Q: What is the target, and what binder does the work start from?

Target, the N-terminal domain-containing protein of replicative helicase inhibitor G39P, from an unclassified Curtobacterium (possibly one domain of it): MDLDETAKLLTVIAAYDNRNVTRETVVVWQQALGHLSLNVAQQAVVLHFKESTEYLKPGHVHAASKRVQDAHDRAARIETQRQAALTPAEITLDRAAHEADVAKWVTYYREHAHER

Starting antibody Fv, heavy chain (HC) then light chain (LC): VH: QVQLQQSGPELVKPGVSVKISCKASGYISTDAEIYWVKQRPGQGLEWIGWIIPFWGITKYNEKFKGKATLTADTSSSTASMQLSSLTSEDSAVYFCARQEIDGFEYWGQGTSVTVSS VL: DIVLTQSPASLAVSLGQRATISCRASESVTNEENNNLNWYQQKPGQPPKLLIYRISTLYSGIPARFSGSGSRTDFTLTINPVEADDVATYYCQQRYRGPYTFGSGTKLEIK

In silico complex, binder last:
């Protein structure tokens, strides 16, 4: 995450607990979490607030991000296995449906969140 | 500079649903939340929930889960609240408020909902 | 839910005098990281208007005769001097923990 992305993450955090967000806040959090993708970090923040009453610190985001990333990797492996099990005809139909969905996803992404 | 314009008054029968809109105009930051407040006549303020338009993330007061549904359309700068299965207890003025990450806060004019039995 | 109890429920103050409004929370709404207590003014037929956020920070455009103080569970809004335009109902609000709750309200009138 860069500074602009970190500021967007802090929008979620501030909505939950109304913390003070200054320029220094953004810098400190970016230094701690800059290695994370924005979408993984956002899902980690939401996961934390669903499961915990603790005041959210960068370490909590880092820990929850590992769980989020593991879930993403598991889902990707399952999809790869599903593709490998398809017949040639099923592969052709599935690709056509996927391509149609991808075309619609490009527009949706511009209005919602960065890539996940 | 920022103004929030809410949709007009609603007079409805019990059991229907209504949708209240809240449209922002002027200079608008994308780093904001929209939250909703209920006020019954002569009574205090109840927080319903918030939505973060950029993320589409919502949080509800448990009291309003199943009653209120929050949505936002960033292309039109409009947040909306749908109230379902209306009863006389839902008769109130409903406000939207926009809170930006830098601390600026803006309020809509309120939308009166009257549910006549 | 965090309950905010305001006192008094109504208050009559002479022009130019000091008004003091209390807000008490059923549990702490502050810690060393957050000051999550706001004050609002509401006049009949109007939306709430933010006066003070984070206990004591004056919102942009609000006159310096409004001030806030307090910590943990006990908070105060002070209006000094009271002016005719201050006739309204005042609410505290906590945003420390959901559901975010408002105080019971204090109606200010001029004697």
């Amino acid at each position: 995450m860069d500074l602009d992305e970190t500021a967007k993450l802090l929008t979620v955090i501030a909505a939950y607990d109304n913390r003070n967000v200054t320029r220094e806040t953004v810098v400190v959090w970016q230094q701690a979490l800059g290695h994370l993708s924005l979408n993984v970090a956002q899902q980690a923040v939401v996961l934390h607030f669903k499961e915990s009453t603790e005041y959210l610190k960068p370490g909590h985001v880092h820990a929850a991000s590992k769980r989020v990333q593991d879930a993403h990797d598991r889902a990707a492996r399952i999809e790869t296995q599903r593709q490998a099990a398809l017949t040639p005809a099923e592969i052709t139909l599935d690709r056509a449906a996927h391509e149609a969905d991808v075309a619609k996803w490009v527009t949706y992404y511009r209005e919602h969140a960065h890539e996940r | 500079q920022v103004q929030l314009q809410q949709s007009g008054p609603e007079l409805v029968k019990p059991g229907v649903s209504v949708k209240i809109s809240c449209k922002a105009s002027g200079y608008i930051s994308t780093d904001a939340e929209i939250y909703w407040v209920k006020q019954r006549p002569g009574q205090g303020l109840e927080w319903i929930g918030w939505i973060i338009p950029f993320w589409g993330i919502t949080k509800y007061n448990e009291k309003f889960k199943g009653k209120a549904t929050l949505t936002a359309d960033t292309s039109s700068s409009t947040a909306s609240m749908q109230l379902s299965s209306l009863t006389s207890e839902d008769s109130a003025v409903y406000f939207c408020a926009r809170q930006e990450i830098d601390g600026f806060e803006y309020w809509g004019q309120g939308t009166s909902v009257t549910v006549s039995s | 839910d965090i309950v905010l109890t305001q006192s008094p429920a109504s208050l009559a103050v002479s022009l130019g005098q000091r008004a003091t409004i209390s807000c008490r929370a059923s549990e702490s709404v502050t810690n060393e990281e957050n000051n999550n207590l706001n004050w609002y003014q509401q006049k009949p037929g109007q939306p709430p208007k933010l006066l003070i956020y984070r206990i004591s920070t004056l919102y942009s455009g609000i006159p310096a005769r409004f001030s806030g103080s307090g910590s943990r569970t006990d908070f105060t809004l002070t209006i000094n001097p009271v002016e005719a335009d201050d006739v309204a109902t005042y609410y505290c609000q906590q945003r420390y923990r959901g559901p975010y709750t408002f105080g019971s309200g204090t109606k200010l009138e001029i004697k």

A: Residues are numbered sequentially along each chain. The antibody's site on the target combines helix faces (D4 to D17, then R23, L38, Q42 and V46) with loops at N18 to T22 and T53 to K57. It offers greasy patches such as V12 and A15, a positive charge at K8, and exposed loop backbone. At the start, HC covers the helices and LC mostly the loops. Structures and rankings here are all computed; no experiment stands behind them.

Q: What does the variant with HC I52M in CDR-H2 and LC N34D in CDR-L1 do to the strength of the complex?

A: It is predicted to weaken it. In the reference, HC I52 fits against target T11, V12 and A15, while LC N34 touches target Y55. The variant gives no reliable placement, so its new contacts can't be read. Perhaps flexible methionine fills the greasy patch less well than isoleucine, but the two mutations aren't separated. The starting design remains the reference.

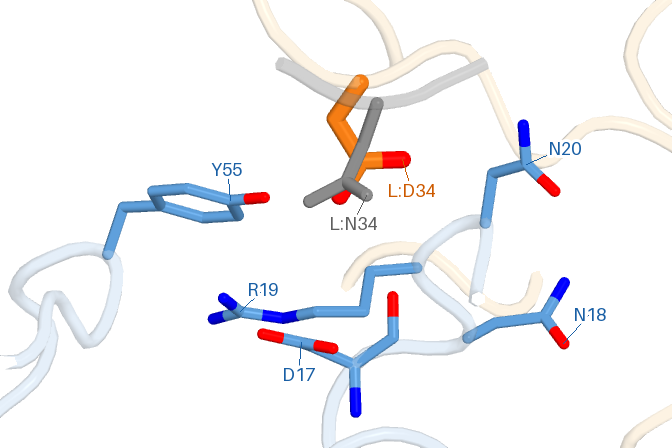
LC N34D laid onto the earlier pose, near target N18 and Y55, with the old side chain gray, the new one orange and the target blue. Each close-up shows one of several predicted models, with close polar atoms joined by dashes; the discussion ignores those that don't recur across predictions.

Q: Do HC T30S and HC A32L, both in CDR-H1, improve complementarity at the interface with the target?

A: No, binding is predicted to worsen. HC T30 hydrogen-bonds to target K8, and HC A32 only grazes target T11. No trustworthy pose emerges for the variant. Serine keeps a hydroxyl, so the bulkier leucine may be what crowds the site, though the pair can't be split. The reference stays put.

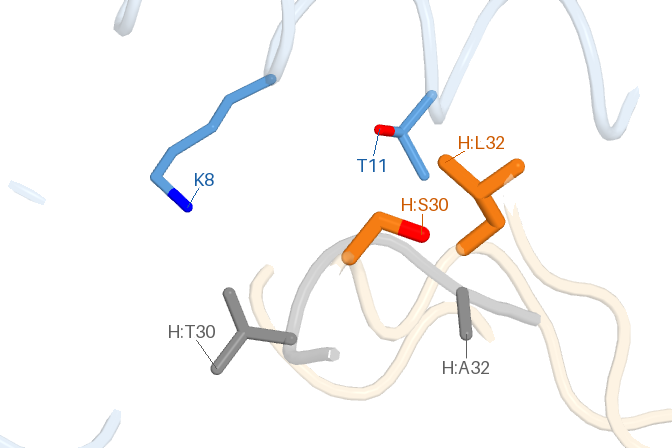
HC T30S and HC A32L laid onto the earlier pose, beside target K8 and T11.

Q: Give a verdict on HC D31A in CDR-H1: tighter, looser, or same binding?

A: Looser, by prediction. HC D31 forms a salt bridge with target K8, and alanine has no charge to replace it. The model doesn't place the variant with confidence, but losing that charge pairing is a likely reason. D31 stays in the reference.

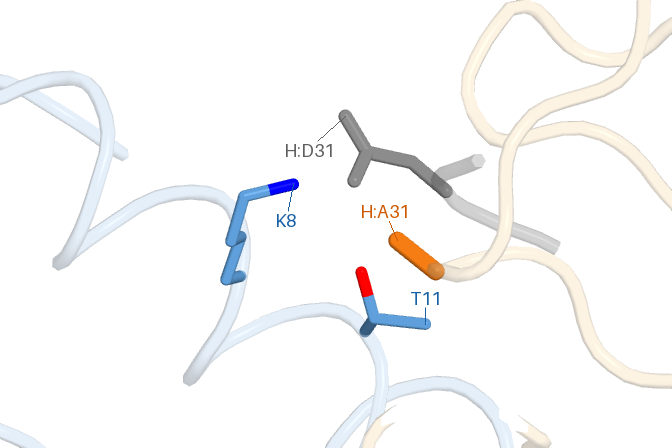
HC D31A laid onto the earlier pose, beside target K8 and T11.

Q: What does LC R54H in CDR-L2 do to the strength of the complex?

A: It is predicted to strengthen it. R54 makes only marginal contact with target N18, R19 and N20. H54 hydrogen-bonds through its side chain to the backbone of N18 and rests against R19 and N20. Swapping a full positive charge for a smaller ring probably suits a spot beside target R19. Elsewhere, HC I101 gains a backbone-to-backbone hydrogen bond with target V21, and LC R95 one to the backbone of A15. H54 joins the reference.

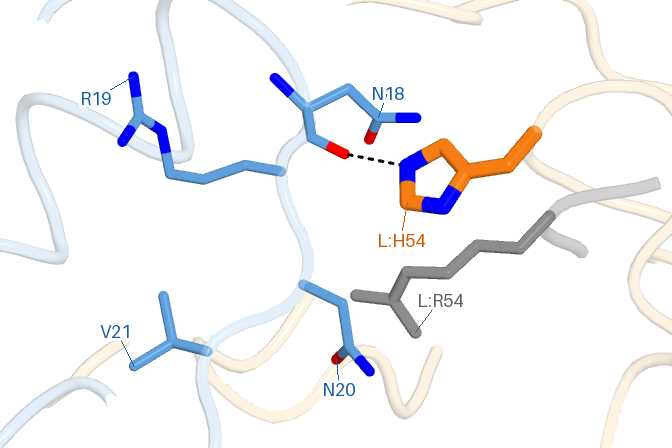
LC R54H beside target N18, R19 and N20.

Q: Does combining HC T30D with LC H54R improve complementarity at the interface with the target?

A: No, binding is predicted to be far worse. HC T30 barely meets target K8 in this reference, and LC H54 holds the N18 backbone. The variant has no dependable pose. Undoing H54 alone would simply restore the starting design, so T30D evidently doesn't compensate, even though an acid near K8 looks attractive on charge alone. The contacts don't say why. The reference is unchanged.

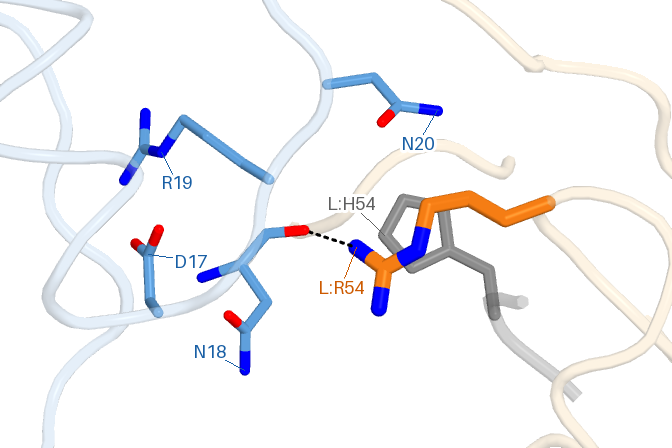
LC H54R beside target N18, R19 and N20.

Q: Give a verdict on HC D31F with HC E33K, both in CDR-H1: tighter, looser, or same binding?

A: Much looser, by prediction. D31 pairs with target K8 and also touches T11; E33 lies against target A15. The model finds no convincing arrangement for the variant. Phenylalanine can't replace the salt bridge, which agrees with the D31A result, but the share owed to lysine at 33 is unknown. Neither mutation is kept.

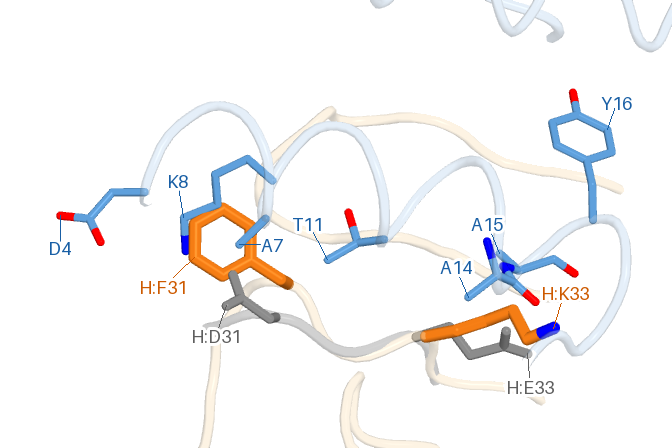
HC D31F and HC E33K laid onto the earlier pose, near target K8, T11 and A15.

Q: What does HC F54E in CDR-H2 do to the strength of the complex?

A: It is predicted to weaken it greatly. F54 lies against target K8. Glutamate could in principle attract that lysine, yet the variant's pose is too uncertain to show any such contact. Losing the broad aromatic surface probably costs more than the new charge returns. F54 stays.

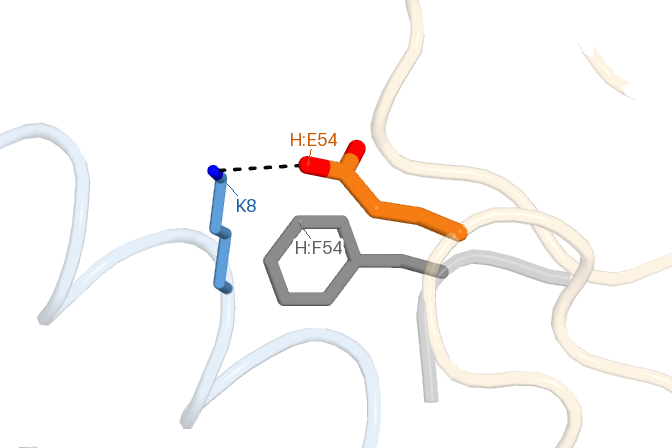
HC F54E beside target K8.

Q: Does the triple variant, HC E33L, HC I57L and LC N34Y, improve complementarity at the interface with the target?

A: Yes, binding is predicted to improve. HC L33 still sits on target A15, now without a charge. HC L57 makes looser contact than I57 did, just reaching V12, Q42 and V46. LC Y34 keeps Y55, adds D17 and hydrogen-bonds to the backbone of E54. There are losses too: HC W50's hydrogen bond to the A15 backbone, and LC H54's packing on R19 and N20. Tyrosine's larger, partly polar ring plausibly helps, but the three aren't tested apart. All three enter the reference.

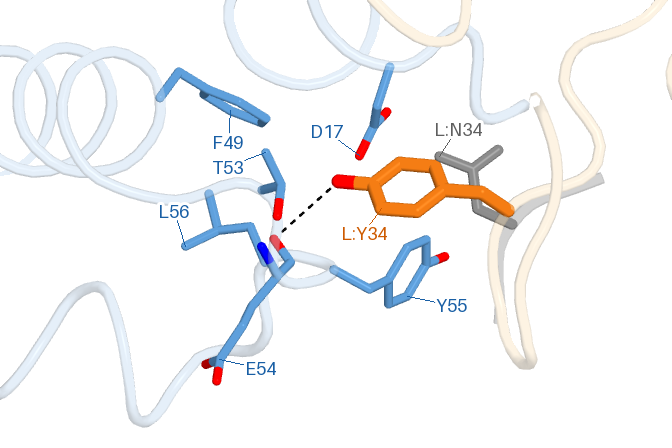
LC N34Y beside target D17, E54 and Y55.

Q: Give a verdict on HC A32Y in CDR-H1 with LC Y34R in CDR-L1: tighter, looser, or same binding?

A: Much looser, by prediction. HC A32 is small and scarcely touches target T11, while LC Y34 holds D17, Y55 and the E54 backbone. The variant's position can't be trusted. Arginine lacks tyrosine's aromatic ring, and tyrosine at 32 may be too big, but the pair leaves the blame open. The reference stands.

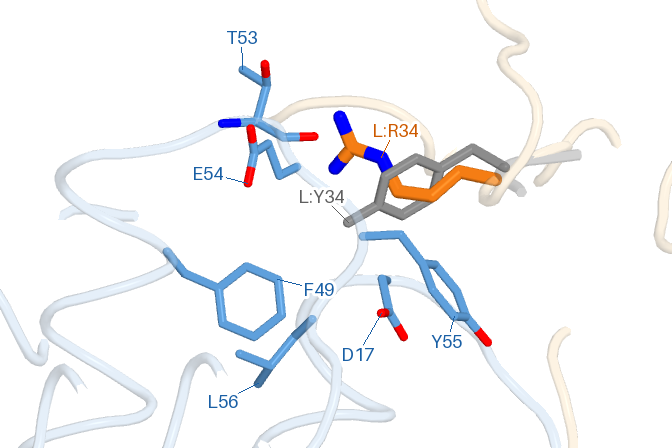
LC Y34R laid onto the earlier pose, beside target D17, E54 and Y55.

Q: What does HC W55F in CDR-H2 do to the strength of the complex?

A: It is predicted to strengthen it. W55 hydrogen-bonds to the backbone of target K8 and packs against K8, V12, L38 and Q42. F55 gives up that hydrogen bond but keeps all four packing contacts. The smaller, wholly nonpolar ring may simply fit this patch better. Around it, HC L57 now packs on V46 and LC H54 on N20, while HC T30 loses its hydrogen bond to K8 and HC I101 its backbone link to V21. F55 is carried forward.

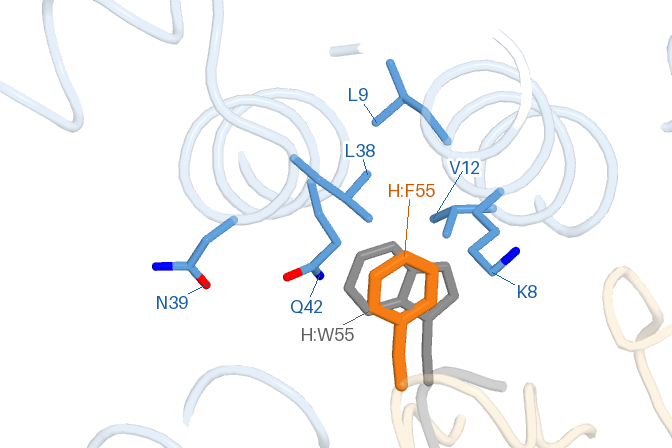
HC W55F beside target K8, V12, L38 and Q42.

Q: Does HC W50V in CDR-H2 improve complementarity at the interface with the target?

A: No, binding is predicted to be far worse. W50 spreads over target A15 and Y16. Valine is much smaller and has no ring, so it probably leaves that surface poorly covered; the model offers no firm pose to check this. W50 remains.

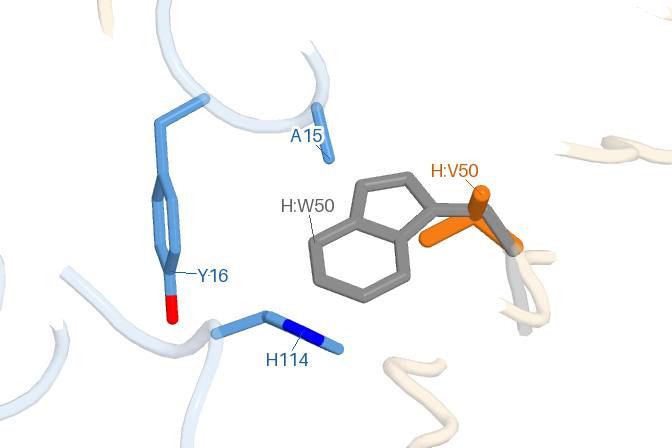
HC W50V beside target A15 and Y16.

Q: Give a verdict on HC D102E in CDR-H3 with LC Y100M in CDR-L3: tighter, looser, or same binding?

A: Tighter, by prediction. HC D102 hardly reaches target N20 and V21. E102 packs on T22, its side chain hydrogen-bonds to the backbone of R23, and its own backbone bonds to that of V21. LC M100 has no lasting target contact, whereas Y100 hydrogen-bonded to the A15 backbone. HC I101 also loses packing on A7, L10 and T11. Glutamate's extra length likely helps it reach the loop, though the pair was judged together. Both mutations join the reference.

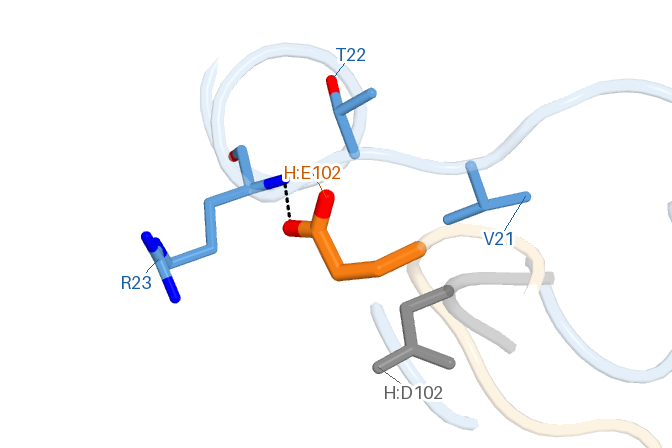
HC D102E beside target V21, T22 and R23.

Q: What does HC E102V in CDR-H3 do to the strength of the complex?

A: It is predicted to weaken it greatly. E102 makes the T22 and R23 contacts just described. Valine is short and nonpolar, so it can't supply the side-chain hydrogen bond, a probable reason for the drop. The variant has no clear pose. E102 stays.

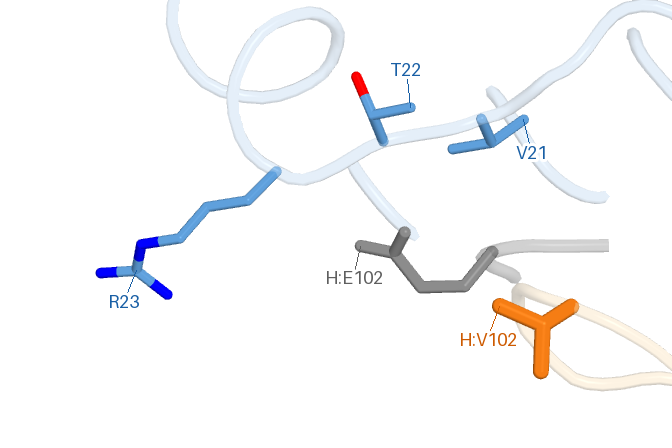
HC E102V beside target V21, T22 and R23.

Q: Does LC H54R in CDR-L2, tested alone, improve complementarity at the interface with the target?

A: No, binding is predicted to be far worse. H54 hydrogen-bonds to the N18 backbone and packs on R19 and N20; R54 retains only N20. The whole pose shifts, and contacts to V46, N18 and T53 disappear elsewhere. Placing a positive charge near target R19 is a plausible cause. Histidine stays in the reference.

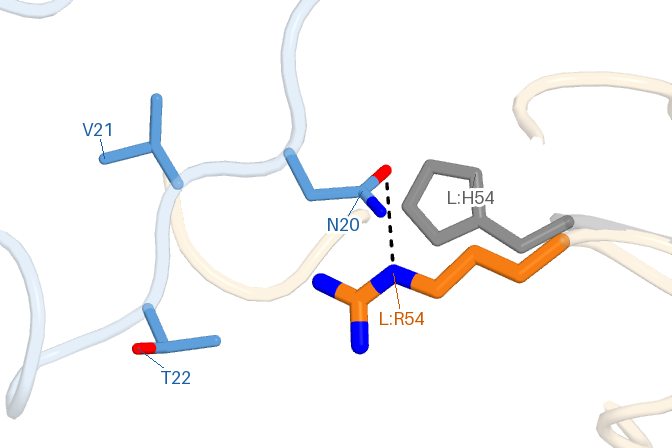
LC H54R, with the old binder laid onto the new pose, near target N20, V21 and T22.

Q: Give a verdict on HC F55W in CDR-H2: tighter, looser, or same binding?

A: Looser, by prediction. Tryptophan regains the hydrogen bond to the K8 backbone and still packs on V12, L38 and Q42, but loses its packing on K8. This mirrors the W55F result: the extra hydrogen bond doesn't seem to repay the bulkier ring. F55 is kept.

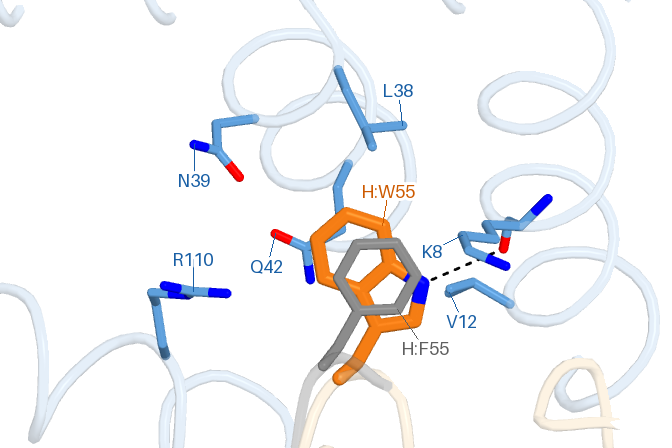
HC F55W beside target K8, V12, L38 and Q42.

Q: What does HC F54Y in CDR-H2 do to the strength of the complex?

A: Nothing notable, by prediction. Both F54 and Y54 pack on target K8 and L38. The ring is preserved, and the added hydroxyl makes no new contact. HC D31 also moves out of its unfavorable closeness to target D4, with no visible benefit. The reference keeps F54.

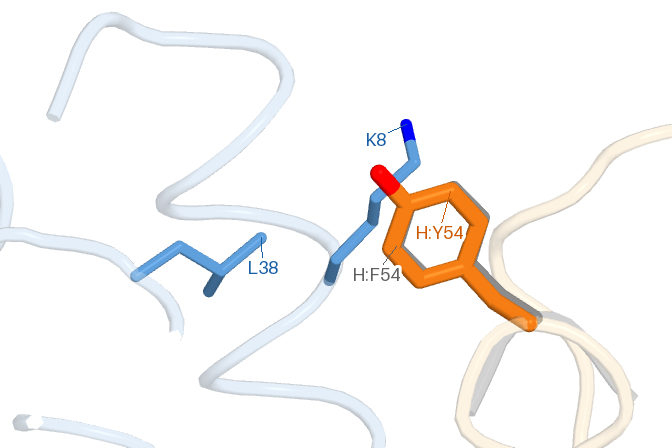
HC F54Y beside target K8 and L38.

Q: Which design ends up best?

A: It is the reference carrying LC R54H, HC E33L, HC I57L, LC N34Y, HC W55F, HC D102E and LC Y100M. It is predicted to be far better than the start, with moderate confidence in its interface.

Final design, HC then LC: VH: QVQLQQSGPELVKPGVSVKISCKASGYISTDALIYWVKQRPGQGLEWIGWIIPFFGLTKYNEKFKGKATLTADTSSSTASMQLSSLTSEDSAVYFCARQEIEGFEYWGQGTSVTVSS VL: DIVLTQSPASLAVSLGQRATISCRASESVTNEEYNNLNWYQQKPGQPPKLLIYHISTLYSGIPARFSGSGSRTDFTLTINPVEADDVATYYCQQRYRGPMTFGSGTKLEIK

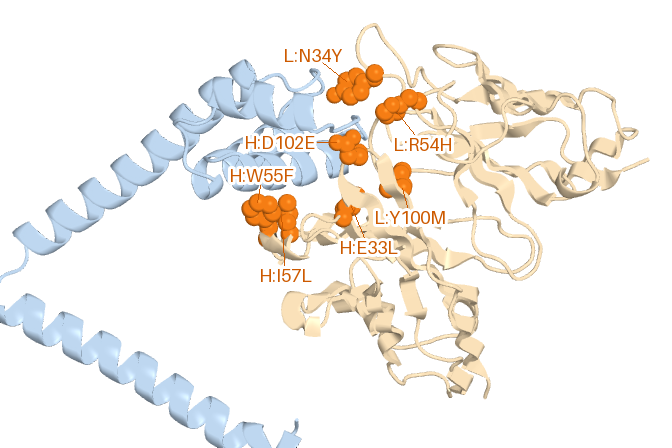
The whole final complex, with the target pale blue, the binder pale orange and the side chains changed from the start as orange spheres.

Q: So what does this target want from a binder?

A: The predictions favor an acid at HC 31 to pair with target K8, and aromatic rings around it. At HC 54, phenylalanine and tyrosine serve equally while glutamate fails; at HC 55, phenylalanine beats tryptophan in both directions. HC 50 needs its broad tryptophan over A15 and Y16. On the loops, LC 54 favors histidine over arginine, and HC 102 favors glutamate over valine, reaching T22 and R23.

Other lessons are less certain because mutations came together. Leucine at HC 33 and 57 and tyrosine at LC 34 arrived as a trio, and glutamate at HC 102 first came with methionine at LC 100, which appears tolerable rather than useful. Isoleucine at HC 52 and the small alanine at HC 32 look worth keeping, but their replacements were never tested alone. What to avoid is clearer: losing the charge at HC 31, shrinking the ring at HC 50, or putting arginine back at LC 54.